Target, a DUF2442 domain-containing protein from Bacillota: MAKISYVATCADPEGGTLGTLLDIHFHNGQVLLLSLKSKQDDPDFLRLYRNGKLSFPETDGEGIYWRDGPRLSLSEVMEMARET

Starting antibody Fv: VH: QVQLVQSGAEVKKPGSSVKVSCKASGGTFSNLAISWVRQAPGQGLEWMGWINAKYDVTNYAQKFQGRVIITADESSNTAYMELNSLKSEDTAVYYCAKYTIKIRTLDLNSELEMKVIWGQGTMVTVSS VL: DIVLTQTPLSLPVSLGDQASISCRSSQSLLELGQSHNLHWYLQKPGQSPKLLIYKVSNRASGVPDRFSGSGSGTDFTLKISRVEAEDLGVYFCSQLLSNGIQTFGAGTKLELK

Predicted complex (target, then binder):
């Protein structure tokens, strides 16, 4: 199972209400750009968006999280990627 | 292709206000998100603020907080930037800009193409 | 807040020269989760800015291959392998965050000697 090496954000002004892509880099060299459109009605993600913190995701290698905020597991990331 | 067309040049007196429009036309988009950037004569680019019209969320540069109001009208695909209490230092070209992203993902690998569409600019001259 | 510092502010060249422009971030973009959100613009006199390079190293549509970008962390570079007259103007590095916040470098004027 590939682990996340690091995560960053890209602006996505056309790609949904949160305007954000996760730029996910795996240790095996894969790069996945993941739309947060599926989270556009999630109150935790809307709060991150409104307070400017959505751009600062972190990773522990097995998920993506925001300080004092929501977490996306690796399985959730993969499920979100298949939906696109 | 989306195009951004801005309102015409304005000459203003100190202490007054200006409201610049930015109409997005052509193409289809689900959200009107517009950034505002100005450039004083001979100077660099200065970000002023941004609006996401769907969520009615604005972010302003600290320098302009309290003087700038950015609004949008989704029905006409038009954004507005109003700058109050004008000073001679506010003489500049005011731009709106919109970023466009295309993504292709194959086998959990993604490629991204970014484009930026700028309005033609609106000259605002503040003189007594 | 991120400050982008460009050097040099003025770069006199002869046509056909190589040119190199630096952009330094006050904080590591990698530590801020922003390692790929650094872009370059060219503004010719009397025109709106034009996107040249996005996400550090990707050429925008229609940009000739004599332009290249590189860098990571705090240090980013734009190179022009053979300057042509159409390349003259002011180059800006920029960062764009997902919430629409932008930062610009002060610009580098590429001009004839």
């Amino acid at each position: 199972m590939a682990k996340i090496s690091y995560v960053a954000t890209c602006a996505d002004p056309e790609g949904g209400t949160l305007g954000t892509l996760l730029d996910i880099h795996f240790h095996n060299g894969q790069v996945l750009l993941l739309s947060l459109k599926s989270k556009q009605d999630d109150p935790d993600f809307l709060r991150l968006y409104r307070n400017g913190k959505l751009s600062f995701p972190e990773t522990d290698g097995e998920g993506i999280y925001w300080r004092d905020g929501p977490r996306l597991s690796l399985s959730e990331v993969m499920e979100m990627a298949r939906e696109t | 292709q989306v195009q951004l067309v801005q309102s015409g040049a304005e000459v203003k007196k100190p202490g007054s206000s200006v409201k610049v429009s930015c109409k997005a036309s052509g193409g289809t988009f689900s959200n009107l998100a517009i950034s505002w950037v100005r450039q004083a004569p001979g100077q660099g680019l200065e970000w002023m603020g941004w609006i996401n019209a769907k969520y009615d969320v604005t972010n302003y540069a600290q320098k302009f907080q309290g003087r700038v109001i950015i609004t949008a009208d989704e029905s006409s695909n038009t954004a507005y930037m109003e700058l109050n209490s004008l000073k001679s230092e506010d003489t500049a070209v005011y731009y709106c800009a919109k970023y466009t992203i295309k993504i292709r993902t194959l086998d959990l690998n993604s490629e991204l193409e970014m484009k930026v569409i700028w309005g033609q600019g609106t000259m605002v001259t503040v003189s007594s | 807040d991120i400050v982008l510092t460009q050097t040099p502010l003025s770069l006199p060249v002869s046509l056909g020269d190589q040119a190199s422009i630096s952009c330094r971030s006050s904080q590591s973009l990698l530590e801020l989760g922003q390692s790929h959100n650094l872009h370059w613009y060219l503004q010719k006199p009397g025109q709106s800015p034009k996107l040249l390079i996005y996400k550090v190293s990707n050429r925008a549509s229609g940009v000739p291959d004599r332009f290249s970008g590189s860098g990571s962390g705090t240090d980013f570079t734009l190179k022009i392998s053979r300057v042509e007259a159409e390349d003259l103007g002011v180059y800006f590095c920029s960062q764009l965050l997902s919430n629409g916040i932008q930062t610009f470098g002060a610009g580098t004027k590429l001009e004839l000697k």

The site spans the target's strands around Thr9 and Val31 to Leu33, a loop through Pro13, and a helix bearing Leu46, Tyr49 and Arg50. Heavy and light chain residues carry the prefixes H: and L:, target residues have none, and numbering is sequential along each chain. All structures and binding effects here are computed, not measured. Each mutant is built on and compared with the reference, the best design so far.

What does H:Asp107Ser + H:Leu112Ile + L:Leu97Ile do to the starting design?

Result: Predicted binding is weaker. In CDR-H3, H:Ser107 lacks the backbone hydrogen bond that aspartate made to Gln30, and H:Asn109 stops packing there too. H:Ile112 still rests on Leu33, while L:97 remains peripheral. Loosening around Gln30 may be the cost, though no swap is tested alone.

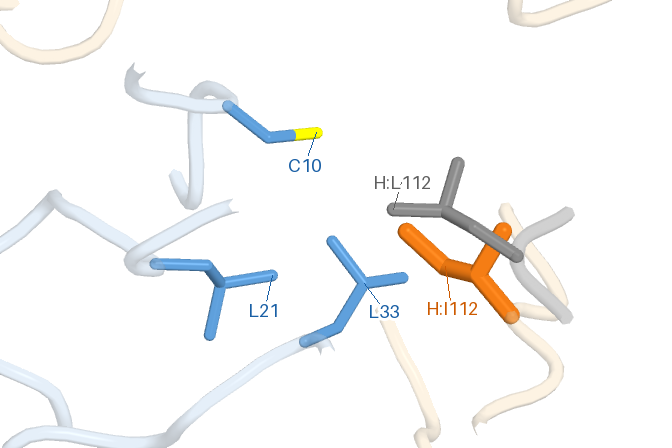
H:Leu112Ile near Cys10, Leu21 and Leu33, with the old side chain gray, the new one orange and target residues blue. Each close-up shows one of several predicted models, with close polar atoms joined by dashes; the description keeps to bonds found in a majority of the models.

How does H:Tyr55Lys + H:Leu108Ile fare?

Result: The pair is predicted to be damaging. H:Tyr55, in CDR-H2, packed against Leu46 and hydrogen-bonded through its backbone to Arg50; lysine meets Thr17 instead, and H:Asn52 lets go of Tyr49. H:Ile108 keeps Met78 and adds Gln30, so the lost hold on the helix is the likelier cause.

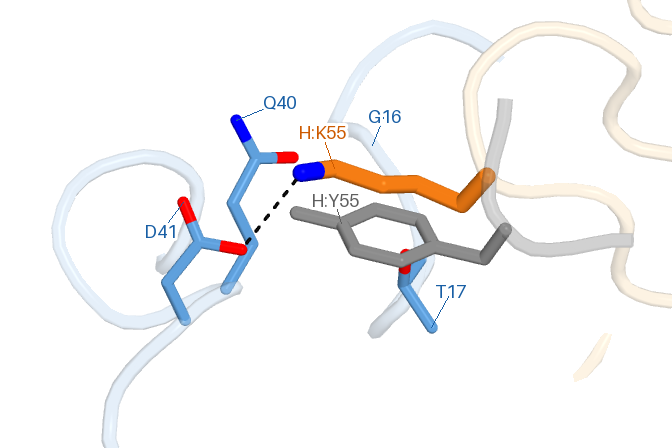
H:Tyr55Lys near Gly16, Thr17, Gln40 and Asp41, with the old binder laid onto the new pose.

What follows from H:Asn109Leu + L:Leu96Trp + L:Leu97Ile?

Result: Binding is predicted to weaken. The larger L:Trp96, in CDR-L3, covers Pro13 as well as Ala11, but H:Leu109 only grazes Gln30, and L:Ile97 stays marginal. CDR-H2 also loses contacts with Leu46 and Tyr49, suggesting that a local gain comes with a less favorable overall fit.

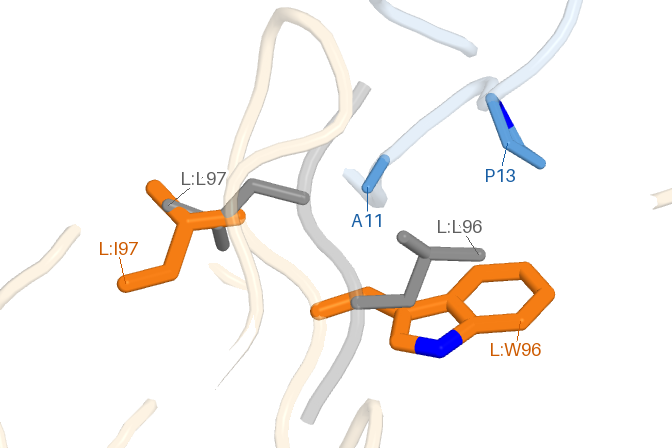
L:Leu96Trp and L:Leu97Ile near Ala11 and Pro13, with the old binder overlaid on the new pose.

What happens with H:Tyr99Asp alone?

Result: The swap is predicted to be tolerated, and the reference stays. Tyrosine lay against Pro13, which the short aspartate hardly reaches. Aromatic rings often pair well with proline, but this contact appears dispensable.

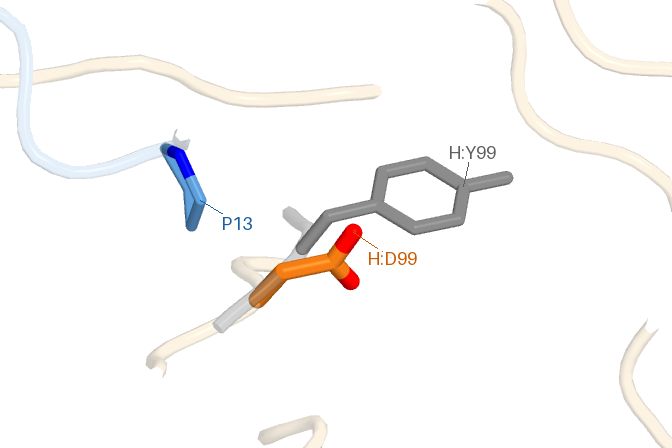
H:Tyr99Asp beside Pro13.

And H:Ser110Ile?

Result: Predicted binding is weaker. In CDR-H3, serine made a backbone-to-backbone hydrogen bond with Val31, bonded to the Leu33 backbone, and packed against Leu32 and Leu33. Isoleucine holds no steady contact, and its neighbors H:Asp107 and H:Leu108 lose their grip on Gln30 and Met78. A branched side chain probably keeps the loop from lying against the strand.

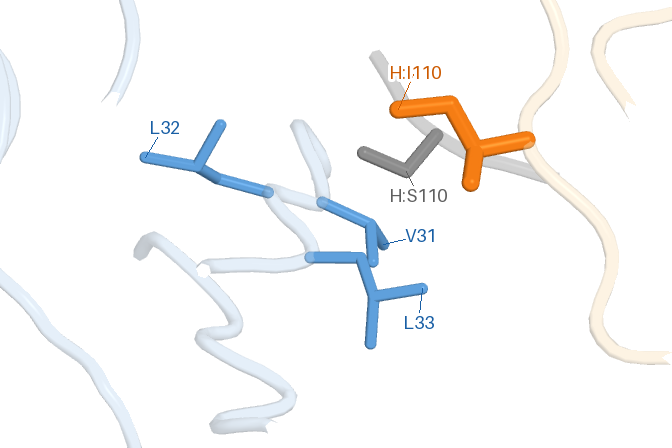
H:Ser110Ile with Val31, Leu32 and Leu33.

What about the smaller branched residue, H:Ser110Val?

Result: This too is predicted to be damaging. Valine loses all of serine's steady contacts, and nearby contacts with Gln30 go as well. Despite the surrounding leucines, the position seems to need close approach and hydrogen bonding more than hydrophobic surface.

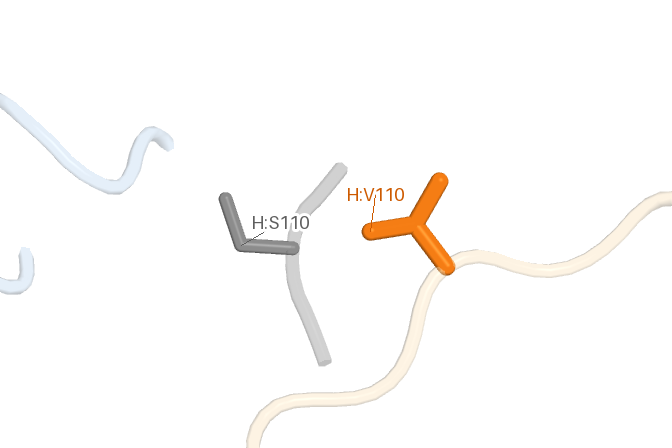
H:Ser110Val, with the old binder laid onto the new pose and no target residue near enough to draw.

How do the polar replacements H:Asn109Asp + H:Ser110His compare?

Result: Again, predicted binding is weaker. H:His110 packs on Leu33 but makes neither of serine's hydrogen bonds, and H:Asp109 leaves Gln30. The swaps cannot be separated, yet all three larger residues at H:110 lose the pairing with Val31, consistent with a tight space.

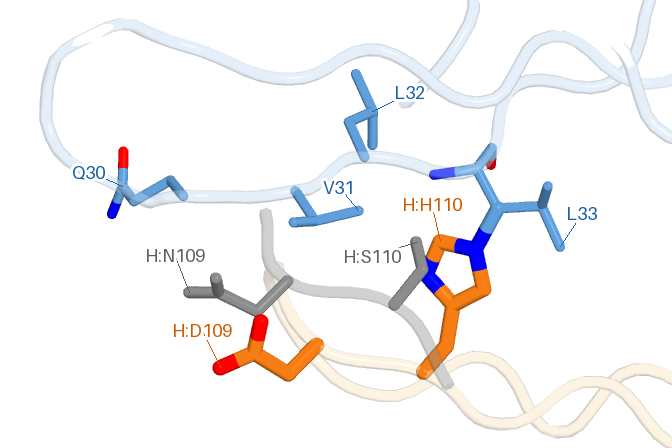
H:Ser110His and H:Asn109Asp along Gln30, Val31, Leu32 and Leu33.

What comes of H:Thr105Ser + L:His36Ser + L:Asn37Asp?

Result: Predicted binding is essentially unchanged, so the reference stands. In CDR-L1, L:Ser36 gives up Tyr6, while L:Asp37 trades a bond to the Thr9 backbone for one to Ala11 and packs on Cys10 and Ala11. H:105 only brushes the target either way. Gains and losses appear to cancel.

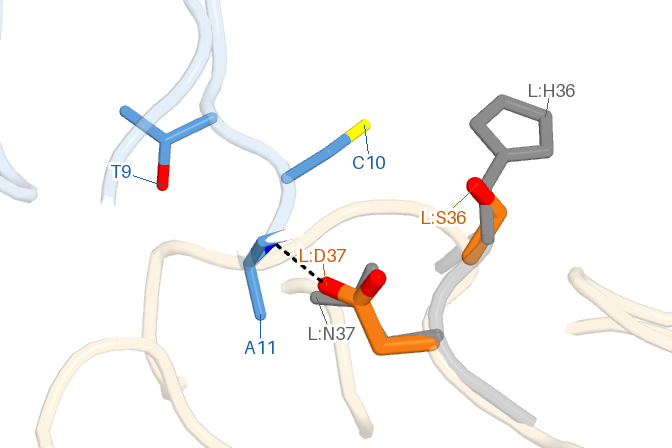
L:Asn37Asp and L:His36Ser near Thr9, Cys10 and Ala11, with the old binder overlaid on the new pose.

Where does H:Ala33Gly + H:Tyr55His + L:Gly33Asn lead?

Result: Predicted binding is stronger, and this mutant becomes the reference. H:His55 keeps Leu46 and the backbone bond to Arg50 while adding packing with Leu18, Gln40 and Tyr49. L:Asn33 retains glycine's backbone pairing with Thr9, bonds further to Thr9 and the Ser55 backbone, and packs on Phe56. H:Gly33 only skims Pro13 and Gly15. Both the compact ring and the added amide plausibly help, but their shares are unknown.

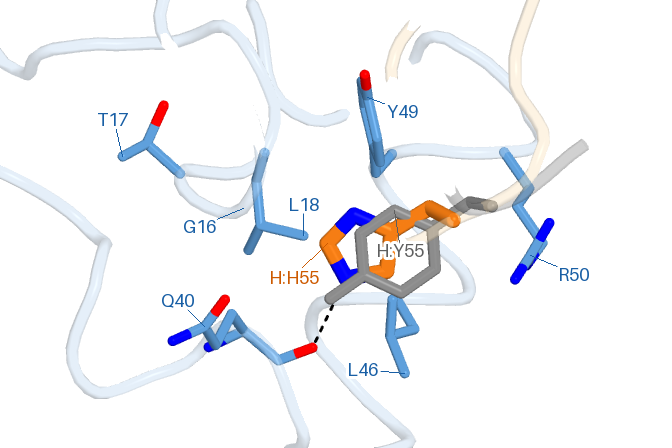
H:Tyr55His among Gly16, Thr17, Leu18, Gln40, Leu46, Tyr49 and Arg50.

On this new reference, what does H:Asn31Lys + L:Asn33Tyr + L:Ser35Asp do?

Result: The combination is predicted to be damaging. H:Lys31, in CDR-H1, gains a backbone bond with Gly15, but L:Tyr33 exchanges asparagine's hydrogen bonds for packing on Phe56 and Glu58. L:Ser35 had bonded to Thr9 and Asp23; aspartate makes no lasting contact, perhaps repelled by Asp23. Both light chain positions thus release Thr9.

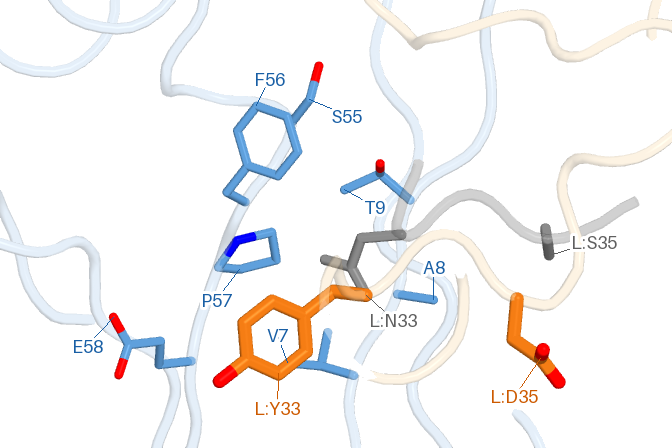
L:Asn33Tyr and L:Ser35Asp near Val7 to Thr9 and Ser55 to Glu58.

What if L:Ser35Gly is made by itself?

Result: It is predicted to be tolerated, leaving the reference in place. Glycine loses the bonds to Thr9 and Asp23, while L:Asn37 picks up the Thr9 backbone and may compensate. Losing serine's bonds therefore seems insufficient to explain the previous mutant.

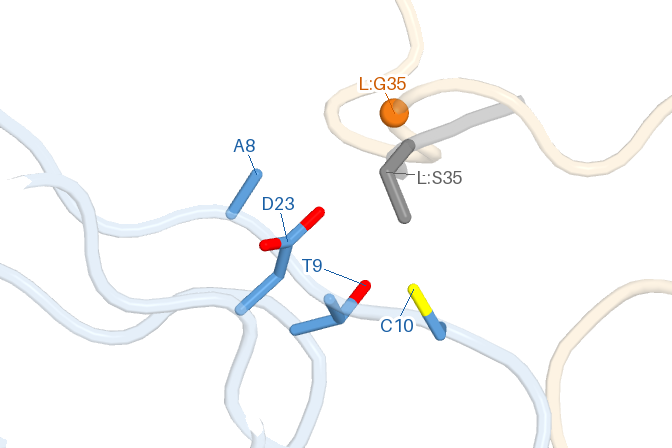
L:Ser35Gly beside Ala8, Thr9, Cys10 and Asp23.

What is the effect of H:His55Met + H:Leu112Trp + L:Asn33Tyr?

Result: Predicted binding is far weaker. The complex cannot be modelled with confidence, so new contacts cannot be read. The swaps remove the ring at the helix, enlarge the CDR-H3 residue by Leu33 and replace the asparagine at Thr9; any or all could be responsible.

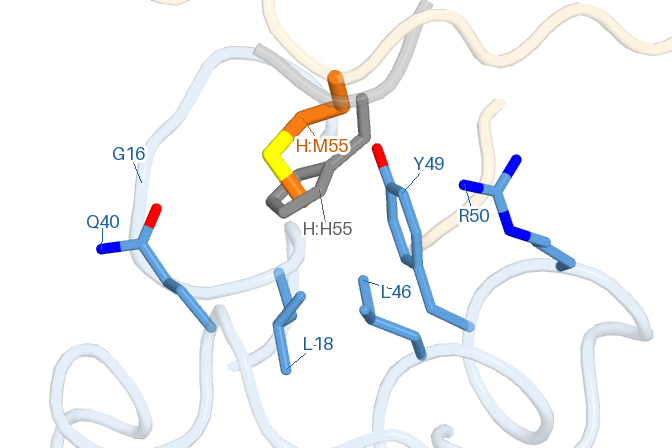
H:His55Met with Gly16, Leu18, Gln40, Leu46, Tyr49 and Arg50.

How does the single swap H:His55Phe behave?

Result: Binding is predicted to be weaker. Phenylalanine packs against the same residues and keeps the backbone bond to Arg50, so the contacts do not explain the drop. Histidine's smaller, polar ring may better suit a spot bordered by Gln40.

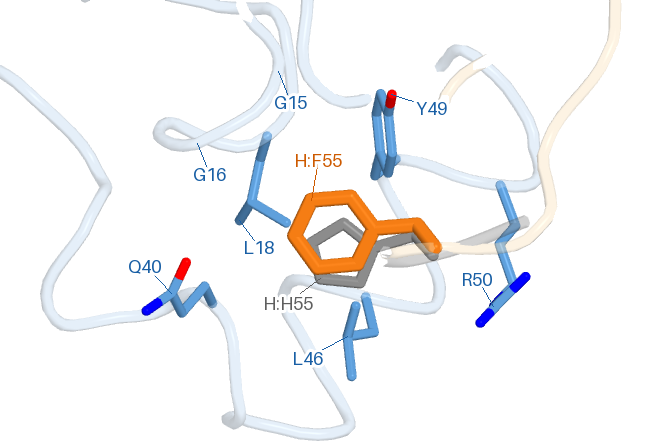
H:His55Phe among Gly15, Gly16, Leu18, Gln40, Leu46, Tyr49 and Arg50.

What does H:Val116Ile + L:Ser98Leu bring?

Result: The pair is predicted to be advantageous and is carried forward as the reference. In CDR-L3, L:Leu98 trades serine's hydrogen bond to Ser55 for packing on Ala11 and Thr20, whose methyl groups suit a nonpolar partner. H:116 has no steady target contact before or after. Leucine is the likelier contributor, although an indirect effect of isoleucine remains possible.

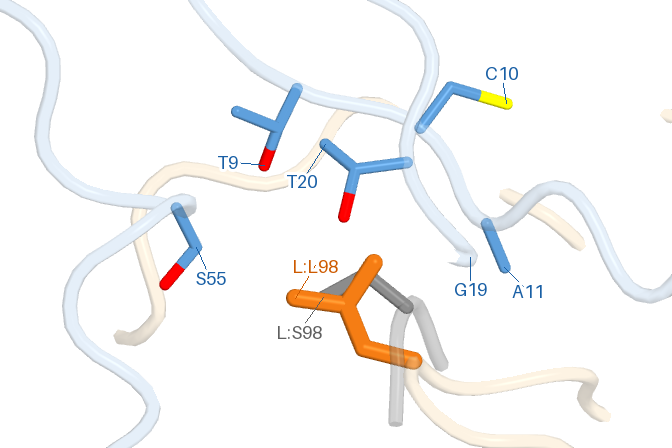
L:Ser98Leu near Thr9, Cys10, Ala11, Gly19, Thr20 and Ser55.

What happens with H:Leu112Lys?

Result: The swap is predicted to be severely damaging, and no reliable binding pose emerges. Leucine only lightly touched Leu21 and Leu33 in the reference, but that patch is nonpolar, and burying a charge there is probably costly. A light contact need not mean a permissive position.

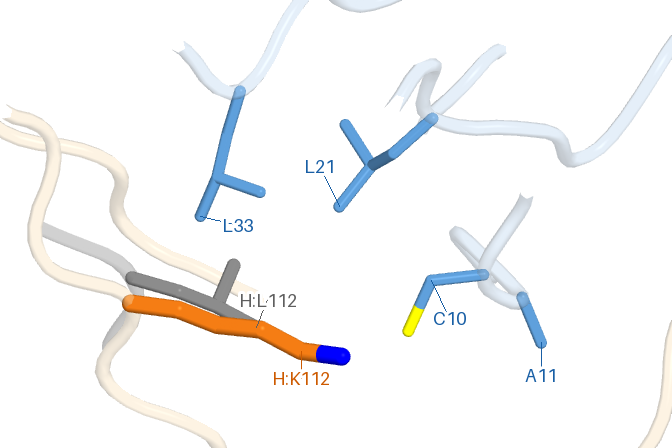
H:Leu112Lys with Cys10, Ala11, Leu21 and Leu33.

And what of H:Asn52Asp?

Result: Predicted binding is stronger, making this mutant the reference. In CDR-H2, aspartate keeps the hydrogen bond to Tyr49, adds packing against it, and shifts the other bond from the backbone of Thr17 to that of Gly16. A carboxylate is a strong acceptor, which may suit the tyrosine hydroxyl and a backbone NH. Elsewhere, H:Lys98 gains a bond to the Glu14 backbone.

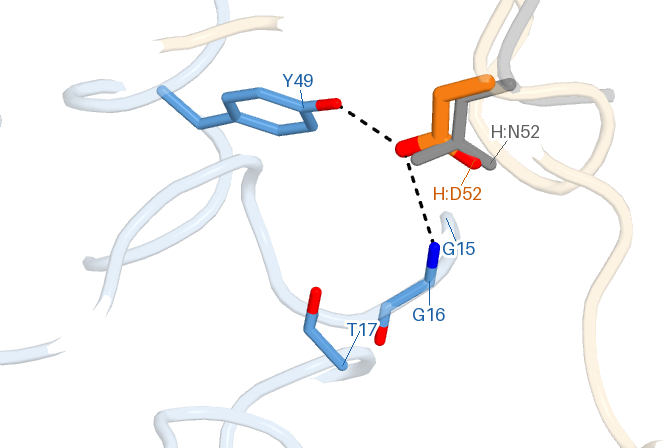
H:Asn52Asp beside Gly15, Gly16, Thr17 and Tyr49.

The best design overall carries H:Ala33Gly + H:Asn52Asp + H:Tyr55His + H:Val116Ile + L:Gly33Asn + L:Ser98Leu. Its predicted binding is far stronger than that of the start, and its interface is modelled with confidence.

Its sequences are: VH: QVQLVQSGAEVKKPGSSVKVSCKASGGTFSNLGISWVRQAPGQGLEWMGWIDAKHDVTNYAQKFQGRVIITADESSNTAYMELNSLKSEDTAVYYCAKYTIKIRTLDLNSELEMKIIWGQGTMVTVSS VL: DIVLTQTPLSLPVSLGDQASISCRSSQSLLELNQSHNLHWYLQKPGQSPKLLIYKVSNRASGVPDRFSGSGSGTDFTLKISRVEAEDLGVYFCSQLLLNGIQTFGAGTKLELK

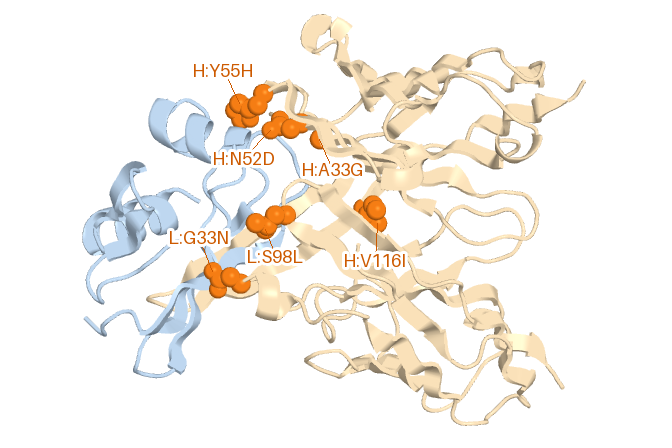
The whole final complex, target pale blue and binder pale orange, with side chains that differ from the start as orange spheres.

So what does this target want from a binder? Along Val31 to Leu33, the predictions favor a small serine at H:110 that allows backbone pairing, flanked by leucines at H:108, against Phe26 and Met78, and H:112, against Leu33. At the helix, they favor an aspartate at H:52 to hydrogen-bond with Tyr49 and a compact, polar histidine at H:55. Around Thr9 and Thr20, they favor a hydrogen-bonding asparagine at L:33 and a nonpolar leucine at L:98, though both arrive alongside other swaps. H:99 and L:35 each tolerate a smaller residue.

The predictions argue against branched or bulky residues at H:110, lysine at H:112 and phenylalanine at H:55. Less certainly, since these appear only in combinations, they disfavor flexible side chains at H:55 and tyrosine at L:33.